# A nanobody against thioredoxin, one side chain at a time

The target is thioredoxin from Candidatus Berkelbacteria: MNENIELLDFYAEWCGPCQMMKPIIEELEKEIGDKVKITKVNVDENQNLASEYEVMSLPTFIIKKDKQIVDKISGEISKSELMKKLV

The starting binder is a nanobody (VHH): EVQLVESGGGLVQAGGFLRLSCELRGSTLDGYSVAWFRQAPGKEREFVAGMASGTKYSEFVKGRFTISRDNAKSTVYLQMSSLKPEDTAIYFCARFRKNGYMGYARAAEYWGRGTQVTVSS

In silico complex, binder last:
Amino acid sequence: MNENIELLDFYAEWCGPCQMMKPIIEELEKEIGDKVKITKVNVDENQNLASEYEVMSLPTFIIKKDKQIVDKISGEISKSELMKKLV
Amino acid sequence: EVQLVESGGGLVQAGGFLRLSCELRGSTLDGYSVAWFRQAPGKEREFVAGMASGTKYSEFVKGRFTISRDNAKSTVYLQMSSLKPEDTAIYFCARFRKNGYMGYARAAEYWGRGTQVTVSS
Repeated sequence: MNENIELLDFYAEWCGPCQMMKPIIEELEKEIGDKVKITKVNVDENQNLASEYEVMSLPTFIIKKDKQIVDKISGEISKSELMKKLV
Repeated sequence: EVQLVESGGGLVQAGGFLRLSCELRGSTLDGYSVAWFRQAPGKEREFVAGMASGTKYSEFVKGRFTISRDNAKSTVYLQMSSLKPEDTAIYFCARFRKNGYMGYARAAEYWGRGTQVTVSS
């Protein structure tokens, strides 16, 4: 109930599937942004961070609860499936 | 079996040009990220240029190199111009997983054997 939930969204400007996820992430932010911290990480500007999380493909979504990684999702994911992992 | 075959390397004078080819045998280009890396003696392999849904270039080759592809031939090209002695290296092509991040070498699934580029002053 009072968990600190974070979603890290690793993307790049040259990544077509990342662009397809953009409106989905925007909808999630509007619906649960007060309960889930959503951080968008451009891998070309943050290569060390992408390496730290072992990002191998894009998009990659990392879900953290109380600063612990609880899920890593590679590729496109539906809004409903992603919502289930955040609530 | 996926094989990557580089060609087009050689010896050229500074200011010259070369076109490298990377033919993917046993694979299409569809959805895969493909990138060129290079390795000079005593240095780590470094990213040069890559192609996925869009293109990316390293800062040290910006404006001088152009990556392109021919989907029918499953081939990726690196057009190199205004070559400098600092560009001397073995050039490797690499294929990544579909939508693969091509910013670091360890993410590559397949490597070619490399083709030598030598730029004399």

The site on the target combines an exposed tryptophan, W14, and its neighbour G16 with a patch running from V43 and D44 through a short helix (Q47, A50, S51) to the loop V55 to L58. The nanobody's CDR2 lies by W14, while its CDR3 reaches across the patch. Residues are numbered sequentially along each chain, not by an antibody scheme.

All structures and outcomes here are computed, and none has been tested by experiment. Each step makes one change to the working design, the best so far, and is judged against it.

## Step 1: R97L

R97L underperforms in silico. In CDR3, R97 rests against target M56 and S57, whereas with leucine the model cannot place the binder reliably. The shorter side chain may lack the reach, or the polar tip, that this spot favors.

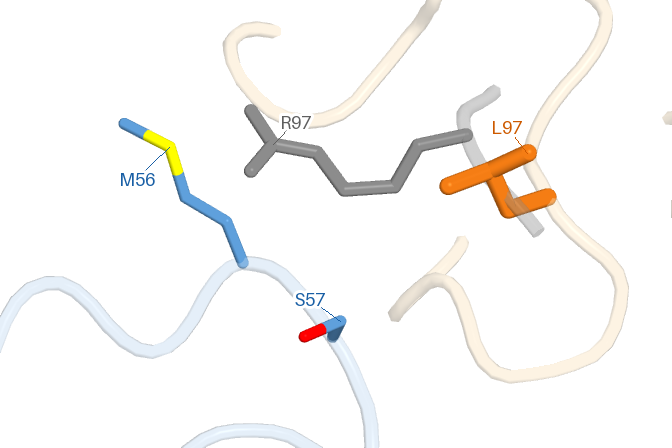
R97L beside target M56 and S57, with the old side chain in gray, the new one in orange and target residues in blue. Here and below, any dashes link polar atoms that lie close in one sampled model; the description keeps to bonds found in a majority of the models.

## Step 2: M102E

M102E is a predicted loss. The CDR3 methionine lies against target W14, and glutamate leaves the binder's position uncertain. A carboxylate, which is costly to strip of water, is probably a poor partner for the indole surface.

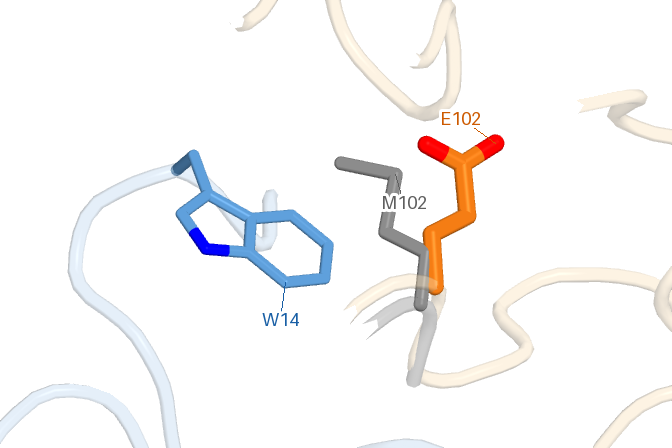
M102E next to target W14.

## Step 3: G100N

With G100N, the design is less likely to bind, by the model. G100 in CDR3 only grazes target W14, M56 and S57, yet asparagine yields no dependable complex. The loop may need glycine's small size or backbone freedom.

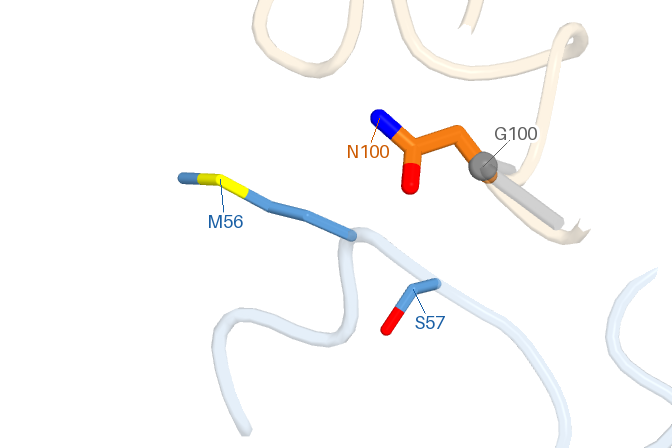
G100N near target M56 and S57.

## Step 4: G103T

G103T brings a large predicted gain. Glycine at this CDR3 position makes no lasting contact, while threonine leans on target W14 and hydrogen-bonds to D44. Its methyl group and hydroxyl plausibly suit a spot where an aromatic ring adjoins an acid.

The binder's Y101 also trades contact with W14 for target A50, V55 and M56, and its Y104 loses a hydrogen bond to the V55 backbone. G103T enters the working design.

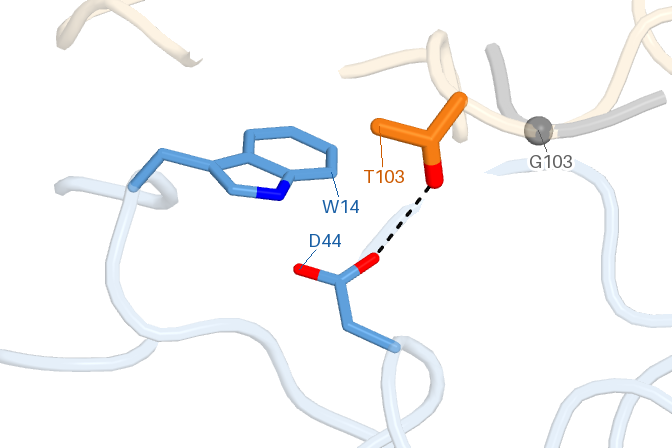
G103T with target W14 and D44.

## Step 5: R97Y

R97Y is expected to give a weaker binder. Tyrosine keeps arginine's contact with target M56 but misses S57. A rigid ring may follow this loop less well than a long, flexible chain.

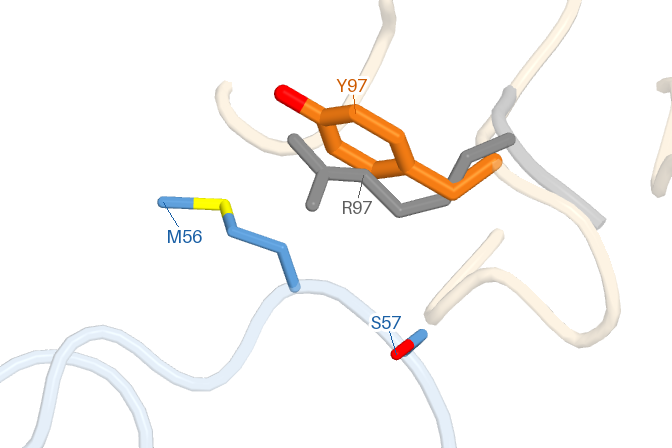
R97Y beside target M56 and S57.

## Step 6: G54L

G54L outperforms the working design in silico. This CDR2 glycine forms a backbone-to-backbone hydrogen bond with target W14. Leucine preserves it and adds packing against the tryptophan, probably covering more of its nonpolar surface. The change is kept alongside G103T.

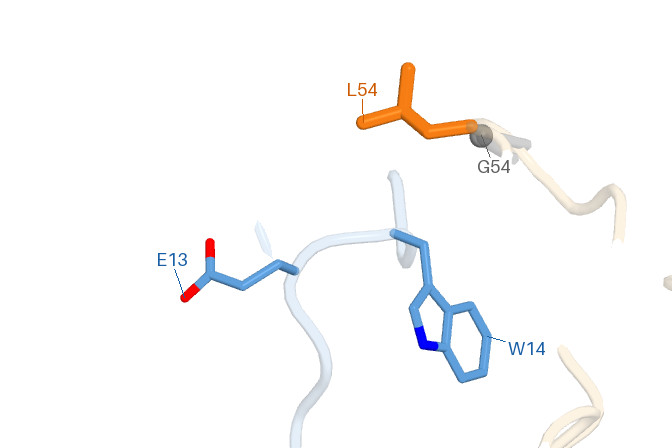
G54L near target E13 and W14.

## Step 7: M102W

M102W is a large predicted loss. Like methionine, tryptophan touches target W14, and the binder even gains contacts from Y101 to W14 and from R106 to S51. But CDR2 loosens: A52 leaves W14, and the hydrogen bonds from S53 to target G16 and from L54 to W14 disappear. The bulky ring seems to be accommodated at that loop's expense.

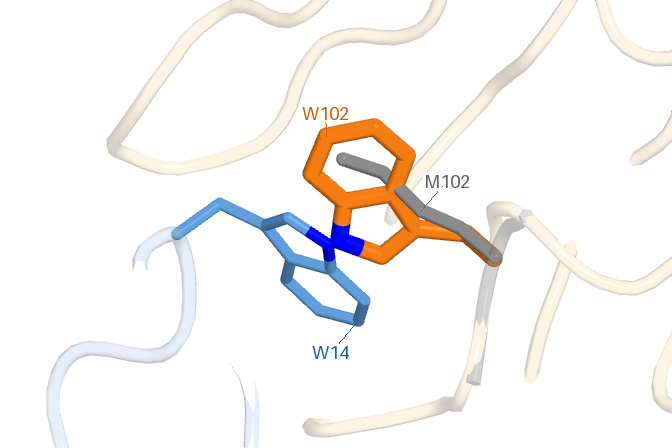
M102W next to target W14.

## Step 8: S53F

S53F makes the design far less likely to bind, by the model. The small CDR2 serine hydrogen-bonds to the backbone of target G16, and with phenylalanine no trustworthy arrangement emerges. The ring has no hydroxyl to offer and may be too large for so close an approach.

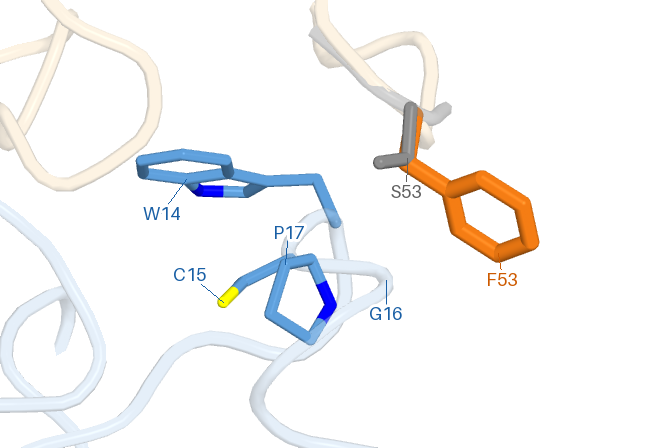
S53F, overlaid on the earlier design's pose, with target W14, C15, G16 and P17.

## Step 9: Y104F

Y104F leaves the prediction essentially unchanged. In the working design, Y104 of CDR3 lies against target Q47 and hydrogen-bonds to S51, whereas phenylalanine merely brushes S51. Those tyrosine contacts apparently contribute little on balance, and the change is not adopted.

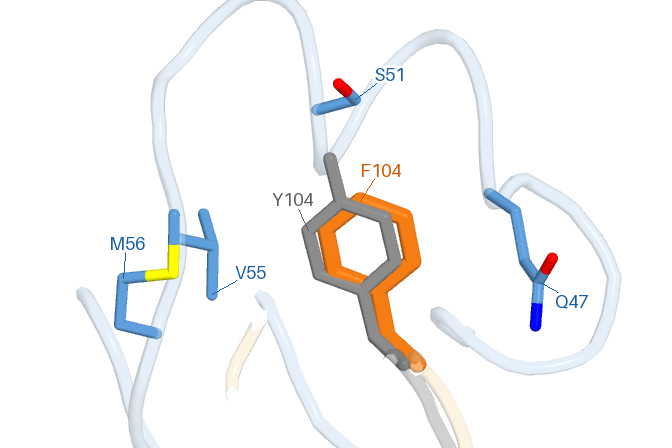
Y104F among target Q47, S51, V55 and M56.

## Step 10: R97Y

R97Y, now in a design carrying G54L, again underperforms in silico. Arginine meets both target M56 and S57, while tyrosine only skims M56. This supports the idea that the ring fits the loop less well.

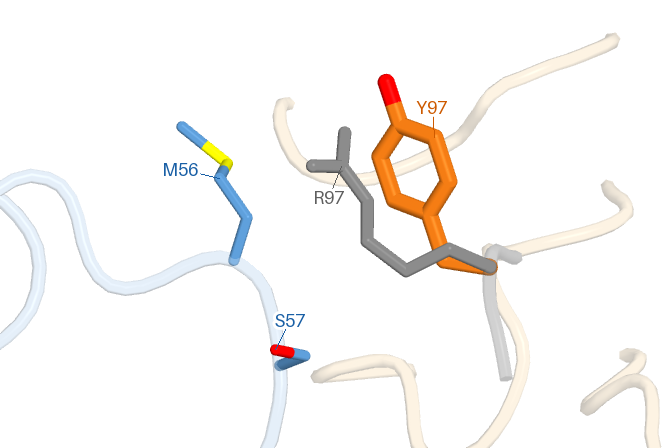
R97Y with target M56 and S57.

## Step 11: Y101L

Y101L is a predicted loss. At the heart of CDR3, Y101 nestles among target V43, A50, V55 and M56, hydrogen-bonding to the V43 backbone and, through its own backbone, to M56.

Leucine keeps the M56 bond and touches W14, V43, V55, M56 and L58. It loses A50 and the bond to V43, and the binder's T103 loses its bond to D44. Hydrophobic contact alone seems not to replace a ring tipped with a hydroxyl.

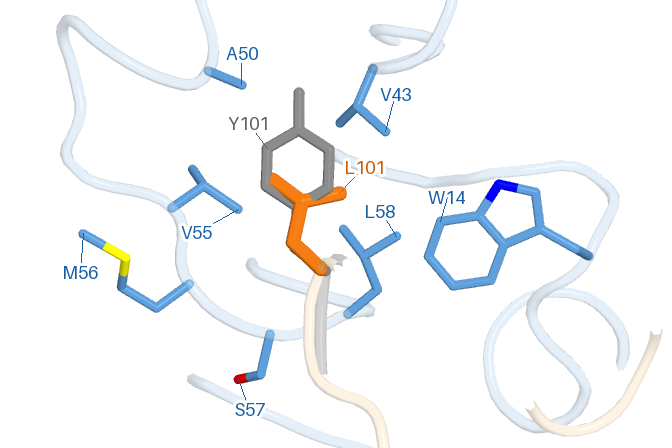
Y101L among target W14, V43, A50, V55, M56 and L58.

## Step 12: M102E

Repeated in the current working design, M102E is expected to give a much weaker binder. Methionine's contact with target W14 again gives way to an uncertain complex, consistent with charge being unwelcome against this ring.

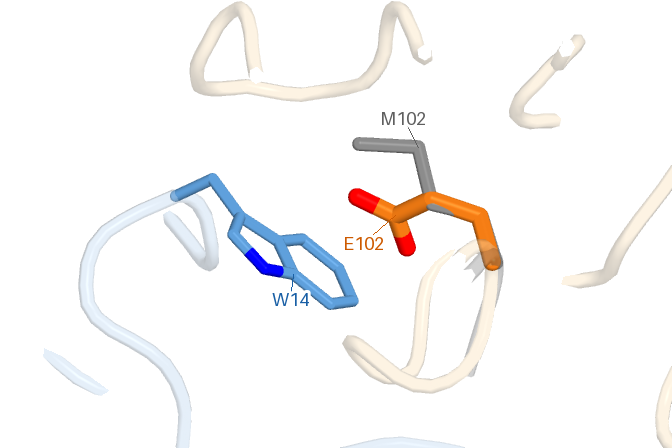
M102E, overlaid on the earlier design's pose, beside target W14.

## Step 13: Y101R

Y101R underperforms by a wide margin in silico. Where tyrosine fits among target V43, A50, V55 and M56, arginine leaves the model unable to settle on a placement. It would presumably bury a positive charge in a largely nonpolar pocket.

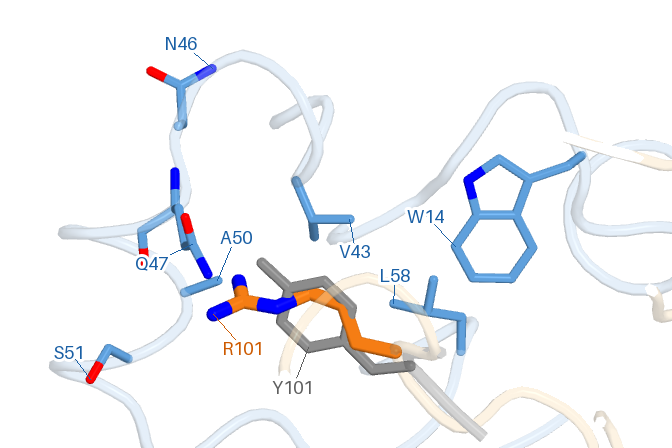
Y101R, overlaid on the earlier design's pose, with target W14, V43, Q47, A50, S51 and L58.

## Step 14: Y104I

Y104I is less likely to bind, by the model. Isoleucine retains the contact with target Q47 but not the hydrogen bond to S51, and the binder's Y101 picks up contact with W14. Phenylalanine gave up the same bond at no evident cost, so the contacts do not readily explain this result.

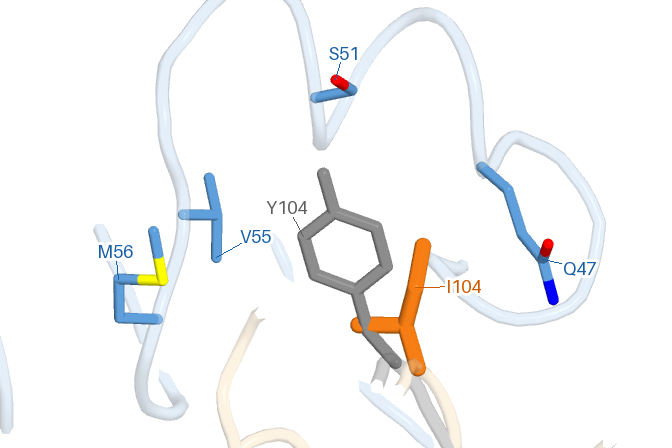
Y104I among target Q47, S51, V55 and M56.

## Step 15: Y104A

Y104A is a predicted gain. Alanine gives up tyrosine's contacts with target Q47 and S51 and makes no lasting ones of its own. The binder's R106, however, now lies against S51 and hydrogen-bonds to the backbones of A50 and V55. Removing the ring appears to make room for this arginine. Y104A joins G54L and G103T in the working design.

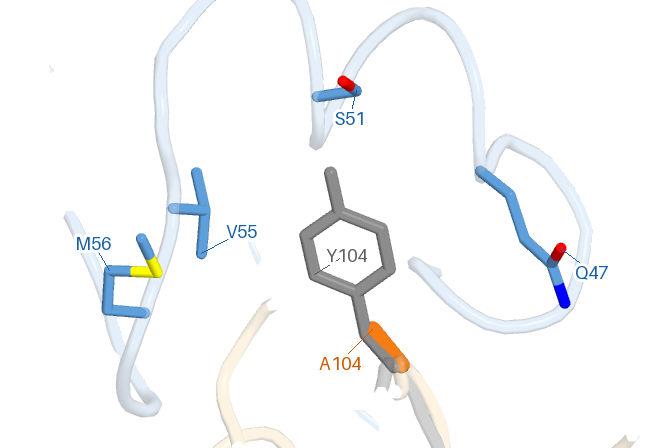
Y104A near target Q47, S51, V55 and M56.

## Step 16: T103V

T103V is expected to weaken binding. Valine has nearly the shape of threonine and still touches target W14, but it cannot hydrogen-bond to D44. So close a comparison suggests that the hydroxyl itself matters.

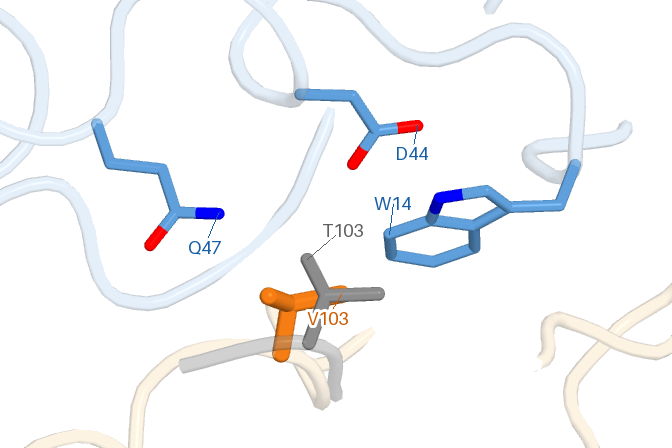
T103V with target W14, D44 and Q47.

## Step 17: T103L

T103L underperforms in silico. Leucine touches target W14 and D44, but replaces the hydrogen bond with a nonpolar surface against the acid. The binder's R97 also loses target M56, and its Y101 loses V55, so the extra bulk may displace the loop.

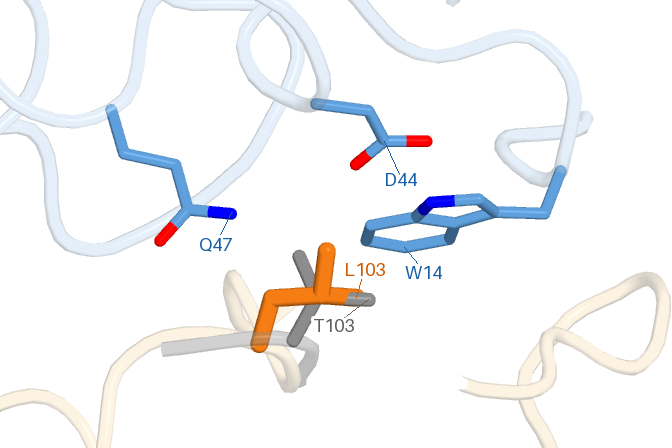
T103L with target W14, D44 and Q47.

## Step 18: A104L

A104L is a predicted loss. Alanine stays clear of the target and leucine only glances off V55, but the binder's R106 loses its contact with S51 and its bonds to A50 and V55. This strengthens the inference that a small residue here leaves room for R106.

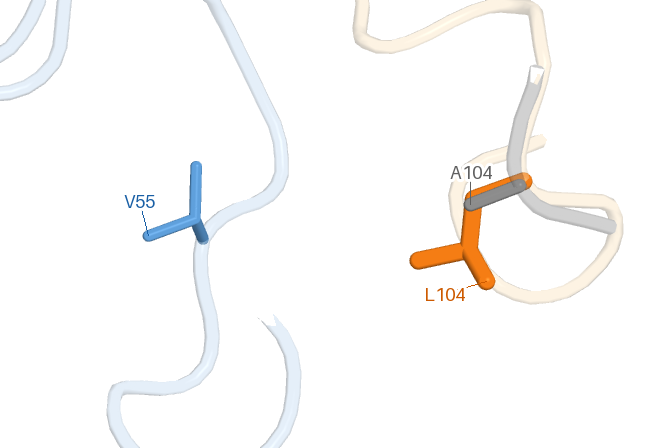
A104L near target V55.

## Step 19: G100A

With G100A, the design is far less likely to bind, by the model. Alanine skims target W14, M56 and S57 just as glycine does, yet the binder's R97 loses M56 and S57, and its A107 loses M56. As with asparagine, a side chain here probably disturbs the shape or seating of CDR3.

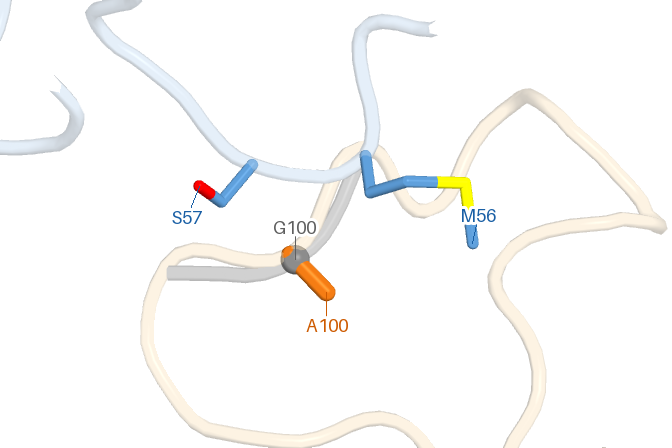
G100A near target M56 and S57.

## The resulting design

The best design is G54L/G103T/Y104A. It far outperforms the starting nanobody in silico, and its interface is modelled with confidence.

Its sequence is: EVQLVESGGGLVQAGGFLRLSCELRGSTLDGYSVAWFRQAPGKEREFVAGMASLTKYSEFVKGRFTISRDNAKSTVYLQMSSLKPEDTAIYFCARFRKNGYMTAARAAEYWGRGTQVTVSS

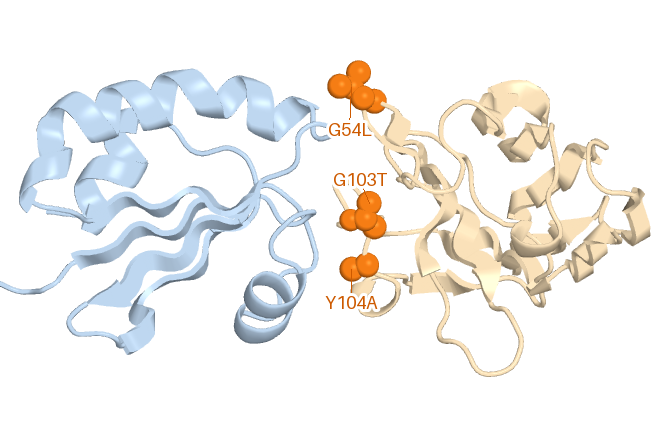
The final complex, with the target in pale blue, the binder in pale orange and the side chains that differ from the start as orange spheres.

## What this target wants from a binder

The predictions favor surrounding target W14 with uncharged side chains of moderate size: leucine at binder position 54, methionine at 102 and threonine at 103, whose hydroxyl also reaches target D44. The binder's A52 and K56 touch W14 too, though neither was varied. Nearby, a small polar residue at 53 suits the backbone of target G16.

The pocket lined by target V43, A50, V55, M56 and L58 favors tyrosine at binder position 101, combining packing with a hydrogen bond. Backbone bonds from the binder's N99 and Y101 tie CDR3 to the target loop. Around them, the model prefers arginine at 97 and glycine at 100, with alanine at 104 apparently letting R106 reach the target backbone.

The predictions disfavor the charged residues tried at 101 and 102, leucine at 97 or 101, and large rings at 53, 97 or 102. They also argue against a purely nonpolar residue at 103, bulk at 104, and adding a side chain at 100.